The target is a bacterial VapC family toxin from a type II toxin-antitoxin system.

Target sequence: MLALVDSGAQVGISAVAWYEFSRGPRTPQQLAVARSFFGPEGVASFSEAVAADAAEVFRSLGCPRTRGNDIAIGVTAVHHGALLLTRNMRDFAGIPDLQLLQA

Starting nanobody, numbered sequentially rather than by an antibody scheme: QVQLVESGGGLVQPGGSLRLSCAASGFTFSNYVMSWVRQAPGEGFEWVSSINTDGITLDGDSAKGRFTTSRDDAKNTLYLQMSNLQPEDTGVYYCATISGFFIRIGISSWGQGTQVTVSS

In silico complex, binder last:
């Protein structure tokens, strides 16, 4: 539970964000607790449409190699009309139409 | 139609306590993760806490150790018990539903909020 917030993991659970959280040193119990915060809709897919938009955003920001996952996460939130919860607002700078919620 | 109505705010001295309530209607409350969000004057929104359908909470740094989030599914009501309030806690407090950790943007997802003012 704390790991989603304290590790800098974004709460706007795109499939990319879930992958980033899940690939860390998590016990099955920690994964189950984190999953319990997903509604019946679960984890948001990284679709072809989201991927195409994320790629365009990536190019428009000057191909920032360290920001690829953050751009994918941010564009996913935009596609859902959602606020993206983050501890690191700068990681999401310049993503069009993205609204942020400070953790 | 989803409706969320916050109440319980007010003016309080530093170190004081308040209990906020959120009355929910228009959806099956017990099936949804619920959140508290606040906005200080002239600032962006800040996540305060979330509570899942089993009553497990996830707290933001500002809430840890001072605020307790709870739910009463029989009354369709979300609560925020706030203690040791400080001036930086001043703002409008909103409740919101979360679907898959996304906080839904829109008038129906947010009420007018309840004002909390902490000043000496």
């Amino acid at each position: 539970m704390l790991a989603l917030v304290d590790s800098g993991a974004q709460v706007g659970i795109s499939a990319v964000a879930w992958y980033e959280f899940s690939r860390g040193p998590r016990t099955p119990q920690q994964l189950a607790v984190a999953r319990s915060f997903f509604g019946p809709e679960g984890v948001a897919s990284f679709s072809e449409a989201v991927a195409a938009d994320a790629a365009e955003v990536f190019r428009s920001l000057g191909c920032p190699r360290t920001r690829g996952n953050d751009i994918a996460i941010g564009v996913t939130a935009v596609h859902h009309g959602a606020l993206l919860l983050t501890r690191n607002m700068r990681d999401f700078a310049g993503i069009p139409d993205l609204q942020l919620l400070q953790a | 139609q989803v409706q969320l109505v916050e109440s319980g705010g007010g003016l309080v001295q530093p170190g004081g306590s308040l209990r906020l309530s959120c009355a929910a209607s228009g959806f099956t409350f017990s099936n949804y993760v619920m959140s508290w969000v606040r906005q200080a004057p002239g600032e962006g929104f800040e996540w305060v806490s979330s509570i899942n359908t089993d009553g497990i909470t996830l707290d933001g740094d500002s809430a840890k150790g001072r605020f307790t989030t709870s739910r009463d599914d029989a009354k369709n009501t979300l609560y925020l018990q706030m203690s040791n309030l400080q001036p930086e806690d001043t703002g409008v407090y909103y409740c919101a539903t979360i679907s898959g950790f996304f906080i839904r943007i829109g008038i129906s997802s947010w009420g007018q909020g309840t004002q909390v003012t902490v000043s000496s």

All structures and binding outcomes here are computed predictions, not measurements.

Q: Is it true that I56→P with F101→R would leave predicted binding unaffected?

A: No, it would drop, and the starting design remains the incumbent. Binder I56, in CDR2, rests on target F37, and binder F101, in CDR3, on target I13 and F38. The candidate has no reliable pose. Proline may distort its loop, and arginine brings charge to a greasy patch.

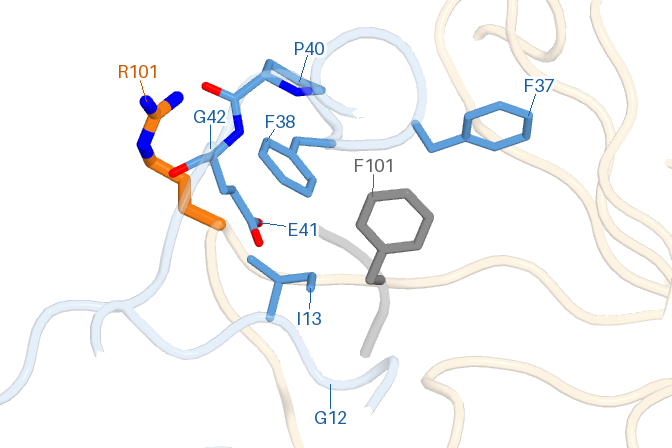
F101→R on the earlier pose near target I13 and F38, with the old side chain gray, the new orange and target residues blue. In every panel, a dashed line is a polar contact in that particular model; the text goes by what most predictions agree on, which may be fewer bonds.

Q: My colleague expects N52→Y with F101→Y to bind more poorly than the incumbent. Do the predictions agree?

A: Yes, they do. Binder N52, in CDR2, hydrogen-bonds to target S36 and touches target F37. Tyrosine may be too long there, while at binder 101 it adds a hydroxyl to a hydrophobic contact. No dependable pose emerges to show which matters.

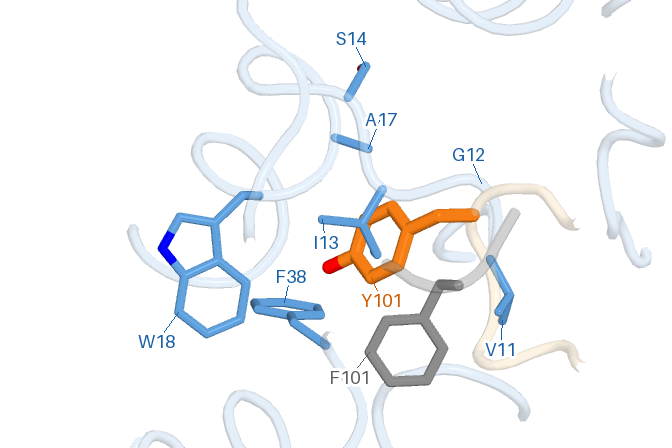
F101→Y on the earlier pose, near target I13 and F38.

Q: With V33→I, T57→L, F101→Y and F102→N, would the modelled nanobody lose grip?

A: Yes, its predicted grip would loosen. Binder V33, in CDR1, leans on target F37, which binder T57 only grazes. Binder F102 lies against target G12, I13, A44, A77 and A82, a nonpolar surface that asparagine would cover poorly. The candidate cannot be placed confidently, and any of the four substitutions could be responsible.

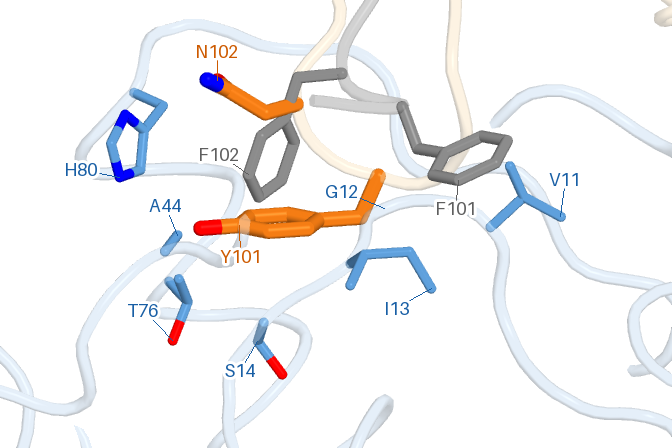
F101→Y and F102→N on the earlier pose, near target G12, I13 and A44.

Q: Does T57→S with L58→F and G100→Q enhance predicted affinity over the incumbent?

A: No, it is diminished. Binder L58 sits against target F37, where a ring might crowd the fit. Binder G100 has no lasting contact, but glutamine demands more room in CDR3. These are guesses, since the candidate's placement is uncertain.

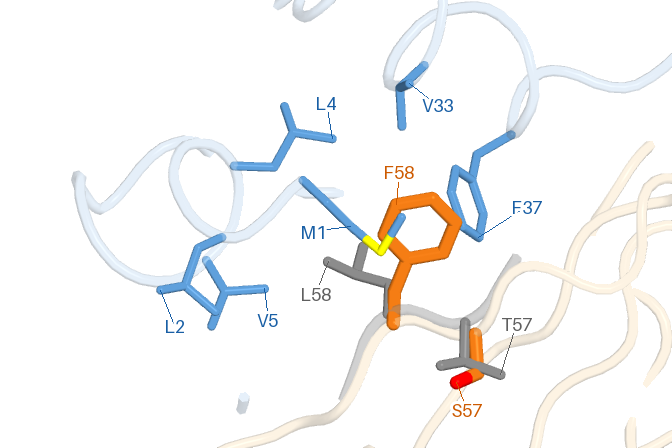
L58→F and T57→S on the earlier pose, near target V33 and F37.

Q: What happens to predicted binding with D54→N and I56→L?

A: It likely goes up, making this candidate the incumbent. Binder L56 reaches both V33 and F37 on a target helix, whereas isoleucine met only F37. Leucine branches farther from the backbone, which may suit this surface. Binder 54 loses a charge but makes no consistent contact in either form. The pose also shifts, and binder F101 leaves target I13.

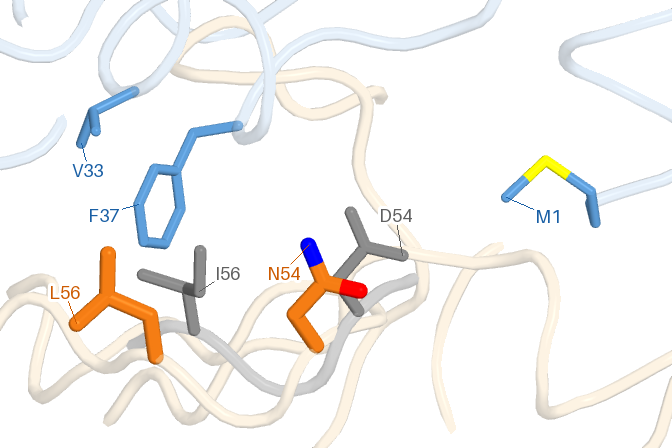
I56→L and D54→N, with target M1, V33 and F37.

Q: Is it true that F102→T with I103→M would leave predicted binding unaffected?

A: Yes, essentially, and the incumbent stays. Binder F102 covered target G12, A77, A82 and L84, but threonine merely brushes target H80. Binder I103 had a backbone hydrogen bond with target L83 and lay against target L101, and methionine keeps neither. The contacts do not explain why these losses cost so little.

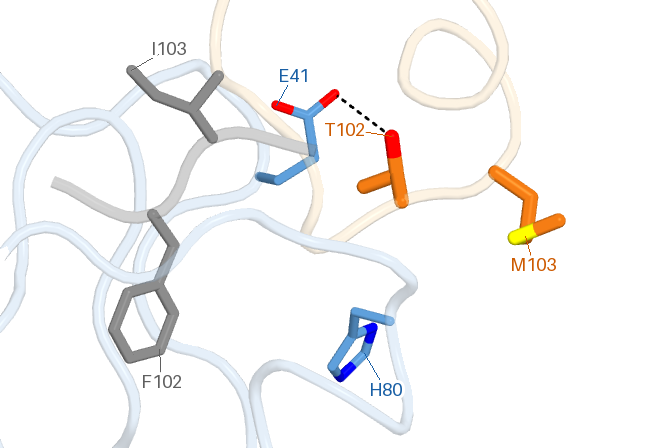
F102→T and I103→M near target E41 and H80, with the old binder overlaid on the new pose.

Q: My colleague thinks L58→V with G100→L and I105→Y will bind more poorly. What do the predictions say?

A: They side with your colleague, and yield no trustworthy pose. Valine shortens the side chain that meets target F37. Leucine adds bulk where binder G100 skimmed target F38 and G39, and tyrosine puts a ring where binder I105 met target L83. Lost packing and crowding are both plausible.

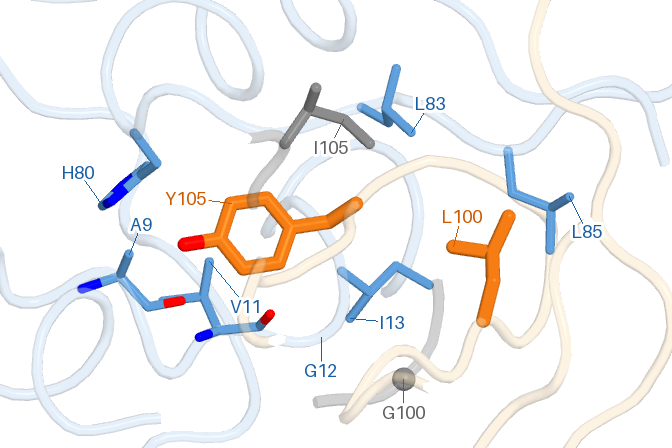
I105→Y and G100→L on the earlier pose, near target H80, L83 and L85.

Q: With I98→G and G100→T, would the modelled nanobody lose grip?

A: No, its predicted grip would tighten, and both substitutions carry forward. Binder T100 forms a backbone hydrogen bond with target F37. Binder I98 had no stable contact, and glycine there lightly touches target Q10. Binder S99 now meets target F38, binder F101 regains target I13, and framework F45 reaches target L83. Moving the flexible glycine may let CDR3 settle more closely.

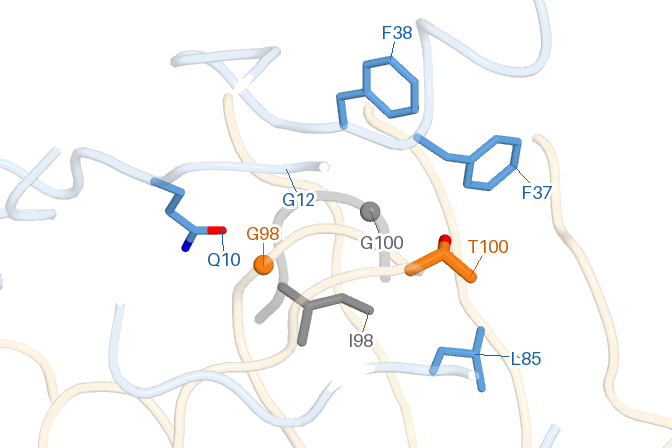
G100→T and I98→G, with target Q10, F37 and F38.

Q: Does the candidate with N31→I, G98→H, T100→Y and I103→M show enhanced predicted affinity?

A: No, it is greatly diminished, and no convincing pose remains. Binder N31 only grazed target P40, while binder T100 and I103 held backbone bonds to target F37 and L83. Histidine and tyrosine put rings at two small CDR3 positions, perhaps disturbing that fit. I103→M appeared earlier without a net cost, though in a different background.

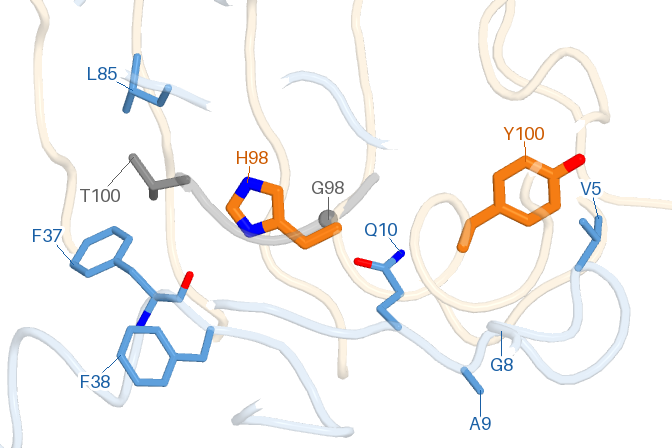
T100→Y and G98→H on the earlier pose, near target Q10, F37 and F38.

Q: What happens to predicted binding with Y32→W, G98→W, F101→I and F102→Y?

A: It likely falls a long way. In the incumbent, binder Y32 rests on target P40, and binder F101 contacts target I13 and F38 while backbone-bonding to target L85. Binder F102 nestles between target V11 to S14 and T76, A77, A82 and L84. Removing one ring and enlarging three residues may spoil this packing, but the pose is too uncertain to tell.

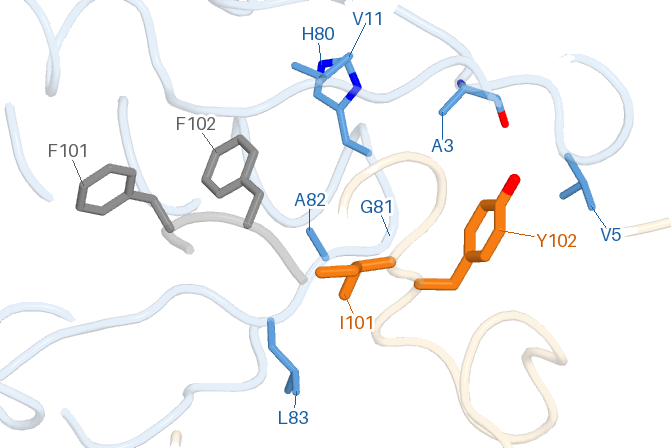
F102→Y and F101→I on the earlier pose, near target V11, A82 and L83.

Q: Is it true that T53→R, T57→I, I103→L and I107→S together would leave predicted binding unaffected?

A: No, it would rise, and all four enter the incumbent. Binder L103 keeps the backbone bond with target L83 but loses contact with target L101. Binder I57 grazes target M1 as well as F37, and binder L56 recovers a contact with target V33 that had lapsed. Binder 53 and 107 have no steady partners before or after. These small changes offer no clear explanation.

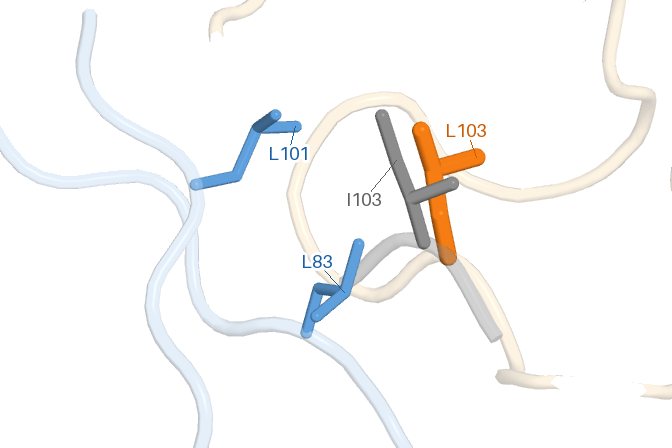
I103→L, with target L83 and L101.

Q: My colleague expects F101→L with R104→I to bind more poorly. Is that the prediction?

A: Yes, by a wide margin. Binder F101 touched target V11, G12, F37, F38 and L85, with a backbone bond to the last, whereas leucine meets only target I13. Isoleucine cannot replace the salt bridge from binder R104 to target E41. The pose moves, and binder T100 loses its bond to target F37. Losing the ring and the charge together probably unseats CDR3.

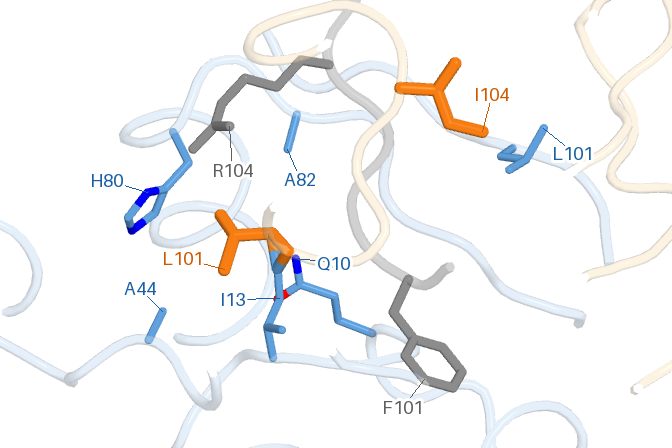
F101→L and R104→I near target Q10, I13 and H80, with the old binder overlaid on the new pose.

Q: With N52→I and L103→R, would the modelled nanobody lose grip?

A: Yes, its predicted grip would loosen sharply, leaving no credible pose. Isoleucine's side chain cannot make the hydrogen bond that binder N52 forms with target S36. Arginine places a charge where binder L103 pairs with the hydrophobic strand around target L83. Either could be costly.

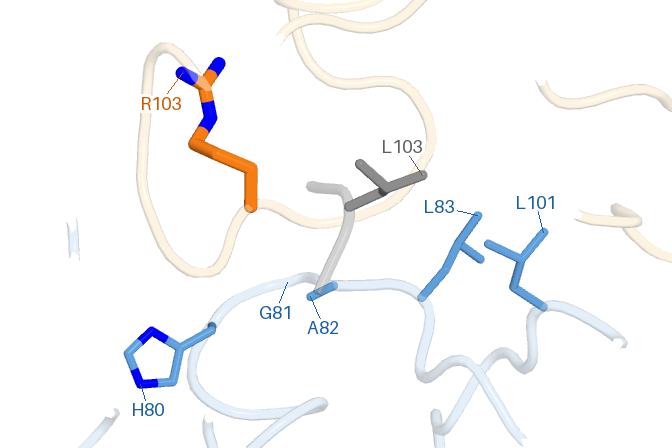
L103→R on the earlier pose, near target L83 and L101.

Q: Does S50→L with N52→W and I105→F enhance predicted affinity?

A: No, it is much diminished. Binder S50 and N52 are small residues against target F37, so larger ones may clash, and the amide that bonds to target S36 is gone. Binder I105 backbone-bonds to target G81 and contacts target L83 and Q99, where a rigid ring may fit badly. Without a reliable pose, these remain inferences.

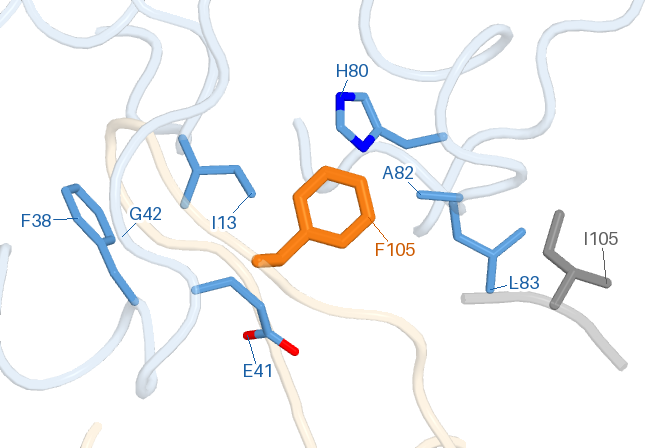
I105→F on the earlier pose, near target H80, A82 and L83.

Q: What happens to predicted binding with Y32→R, R104→H and I105→R?

A: It likely goes up, and this candidate becomes the incumbent. Binder 32 trades packing on target P40 for a salt bridge with target E41, formerly the partner of binder R104. Binder H104 instead hydrogen-bonds to the backbone of target A9, V11 and H80, and lies against target Q10, H80 and A82. Binder R105 retains the bond to target G81 and the contact with target L83. The substitutions may cooperate, with CDR1 supplying the charge while histidine serves a polar site.

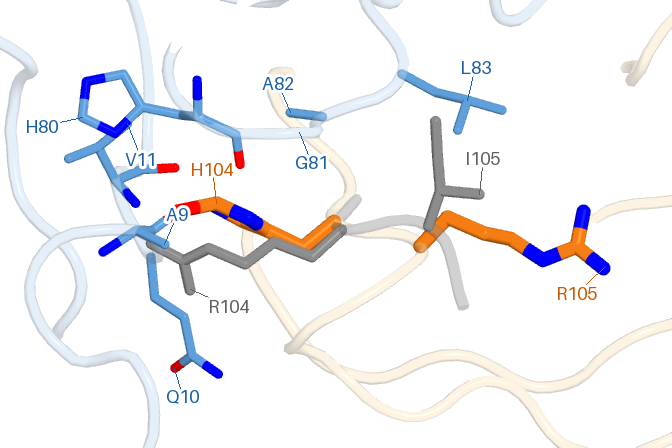
R104→H and I105→R, with target A9, V11, H80, G81 and L83.

Q: Is it true that L56→N with S99→D would leave predicted binding unaffected?

A: No, it would drop steeply, with no dependable placement. Asparagine is a polar replacement for the leucine covering target V33 and F37. Binder S99 hydrogen-bonds to the backbone of target G12 and touches target F38. Aspartate cannot donate a hydrogen bond as serine can, and its charge may be unwelcome near target E41.

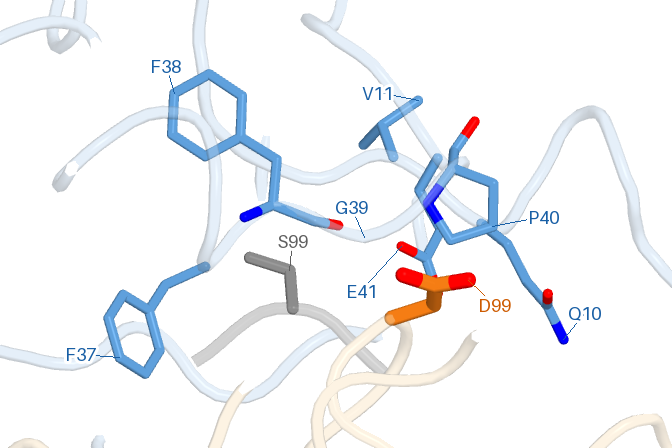
S99→D on the earlier pose, near target F38 and E41.

Q: My colleague thinks the candidate with L56→H, F101→L, L103→F and S107→E will bind more poorly. Do the predictions agree?

A: Yes, emphatically. Binder H56 still meets target V33 and F37, and binder 107 remains without a partner. But binder L101 swaps phenylalanine's contacts for target L4 and G12, and binder F103 only skims target D6 and G81. Both backbone bonds, to target L85 and L83, disappear. The pose shifts and framework V37 and F45 lose their packing, suggesting that CDR3's fit helps position the framework.

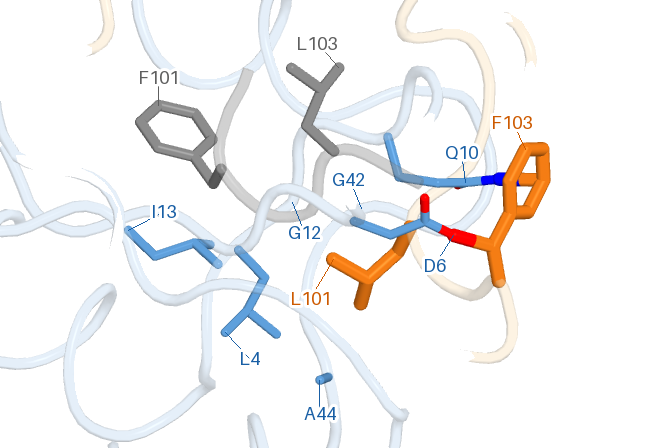
F101→L and L103→F near target L4, D6 and G12, with the old binder overlaid on the new pose.

Q: With S50→T, L56→Y, F101→W and F102→M, would the modelled nanobody lose grip?

A: Yes, its predicted grip would loosen greatly. Binder T50 and Y56 still touch target F37, but Y56 misses target V33. Binder W101 occupies much of the old F102 site, including target V11, T76, A77 and L84, while binder M102 ends up against target E41. The bonds to the backbones of target L85 and G12 are lost. One large ring seemingly cannot do the work of two phenylalanines.

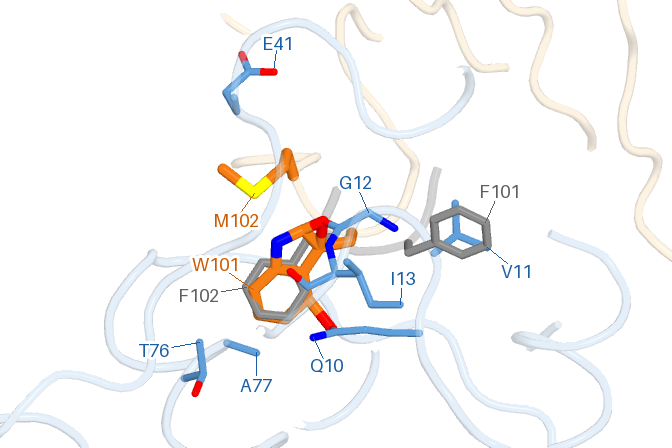
F101→W and F102→M, with target V11, E41, T76 and A77.

The best design overall is predicted to bind far better than the start, with a confidently modelled interface. It carries Y32→R, T53→R, D54→N, I56→L, T57→I, I98→G, G100→T, I103→L, R104→H, I105→R and I107→S.

Final sequence: QVQLVESGGGLVQPGGSLRLSCAASGFTFSNRVMSWVRQAPGEGFEWVSSINRNGLILDGDSAKGRFTTSRDDAKNTLYLQMSNLQPEDTGVYYCATGSTFFLHRGSSSWGQGTQVTVSS

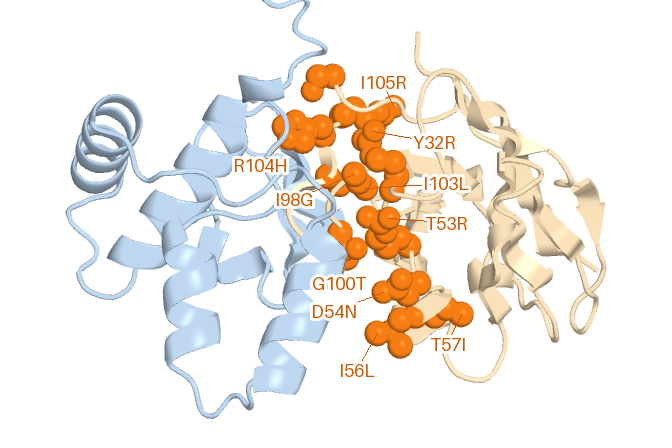
The final complex, with the target pale blue, the binder pale orange and substituted side chains as orange spheres.

Because substitutions always came in groups, individual preferences are inferred. Around target F37, the predictions favor modest side chains at binder 33 and 50, leucines at 56 and 58, and N52 bonding to target S36.

In CDR3 they favor small residues at 98 to 100, followed by F101, F102 and an aliphatic residue at 103, with the backbone bonding to target F37, L85, L83 and G81. Every candidate replacing F101 fares worse, whereas one replacing F102 holds level. Binder H104 supplies polar contacts, and binder R32 pairs with target E41. The unchanged framework also contributes: V37, F45, W47 and W110 cover a patch including target L83, L85 and L101, and D61 pairs with target R87.

The predictions disfavor bulk at binder 50, 52, 98 and 100, rings at 103 and 105, proline or polar residues at 56, and charge at 99, 101 or 103.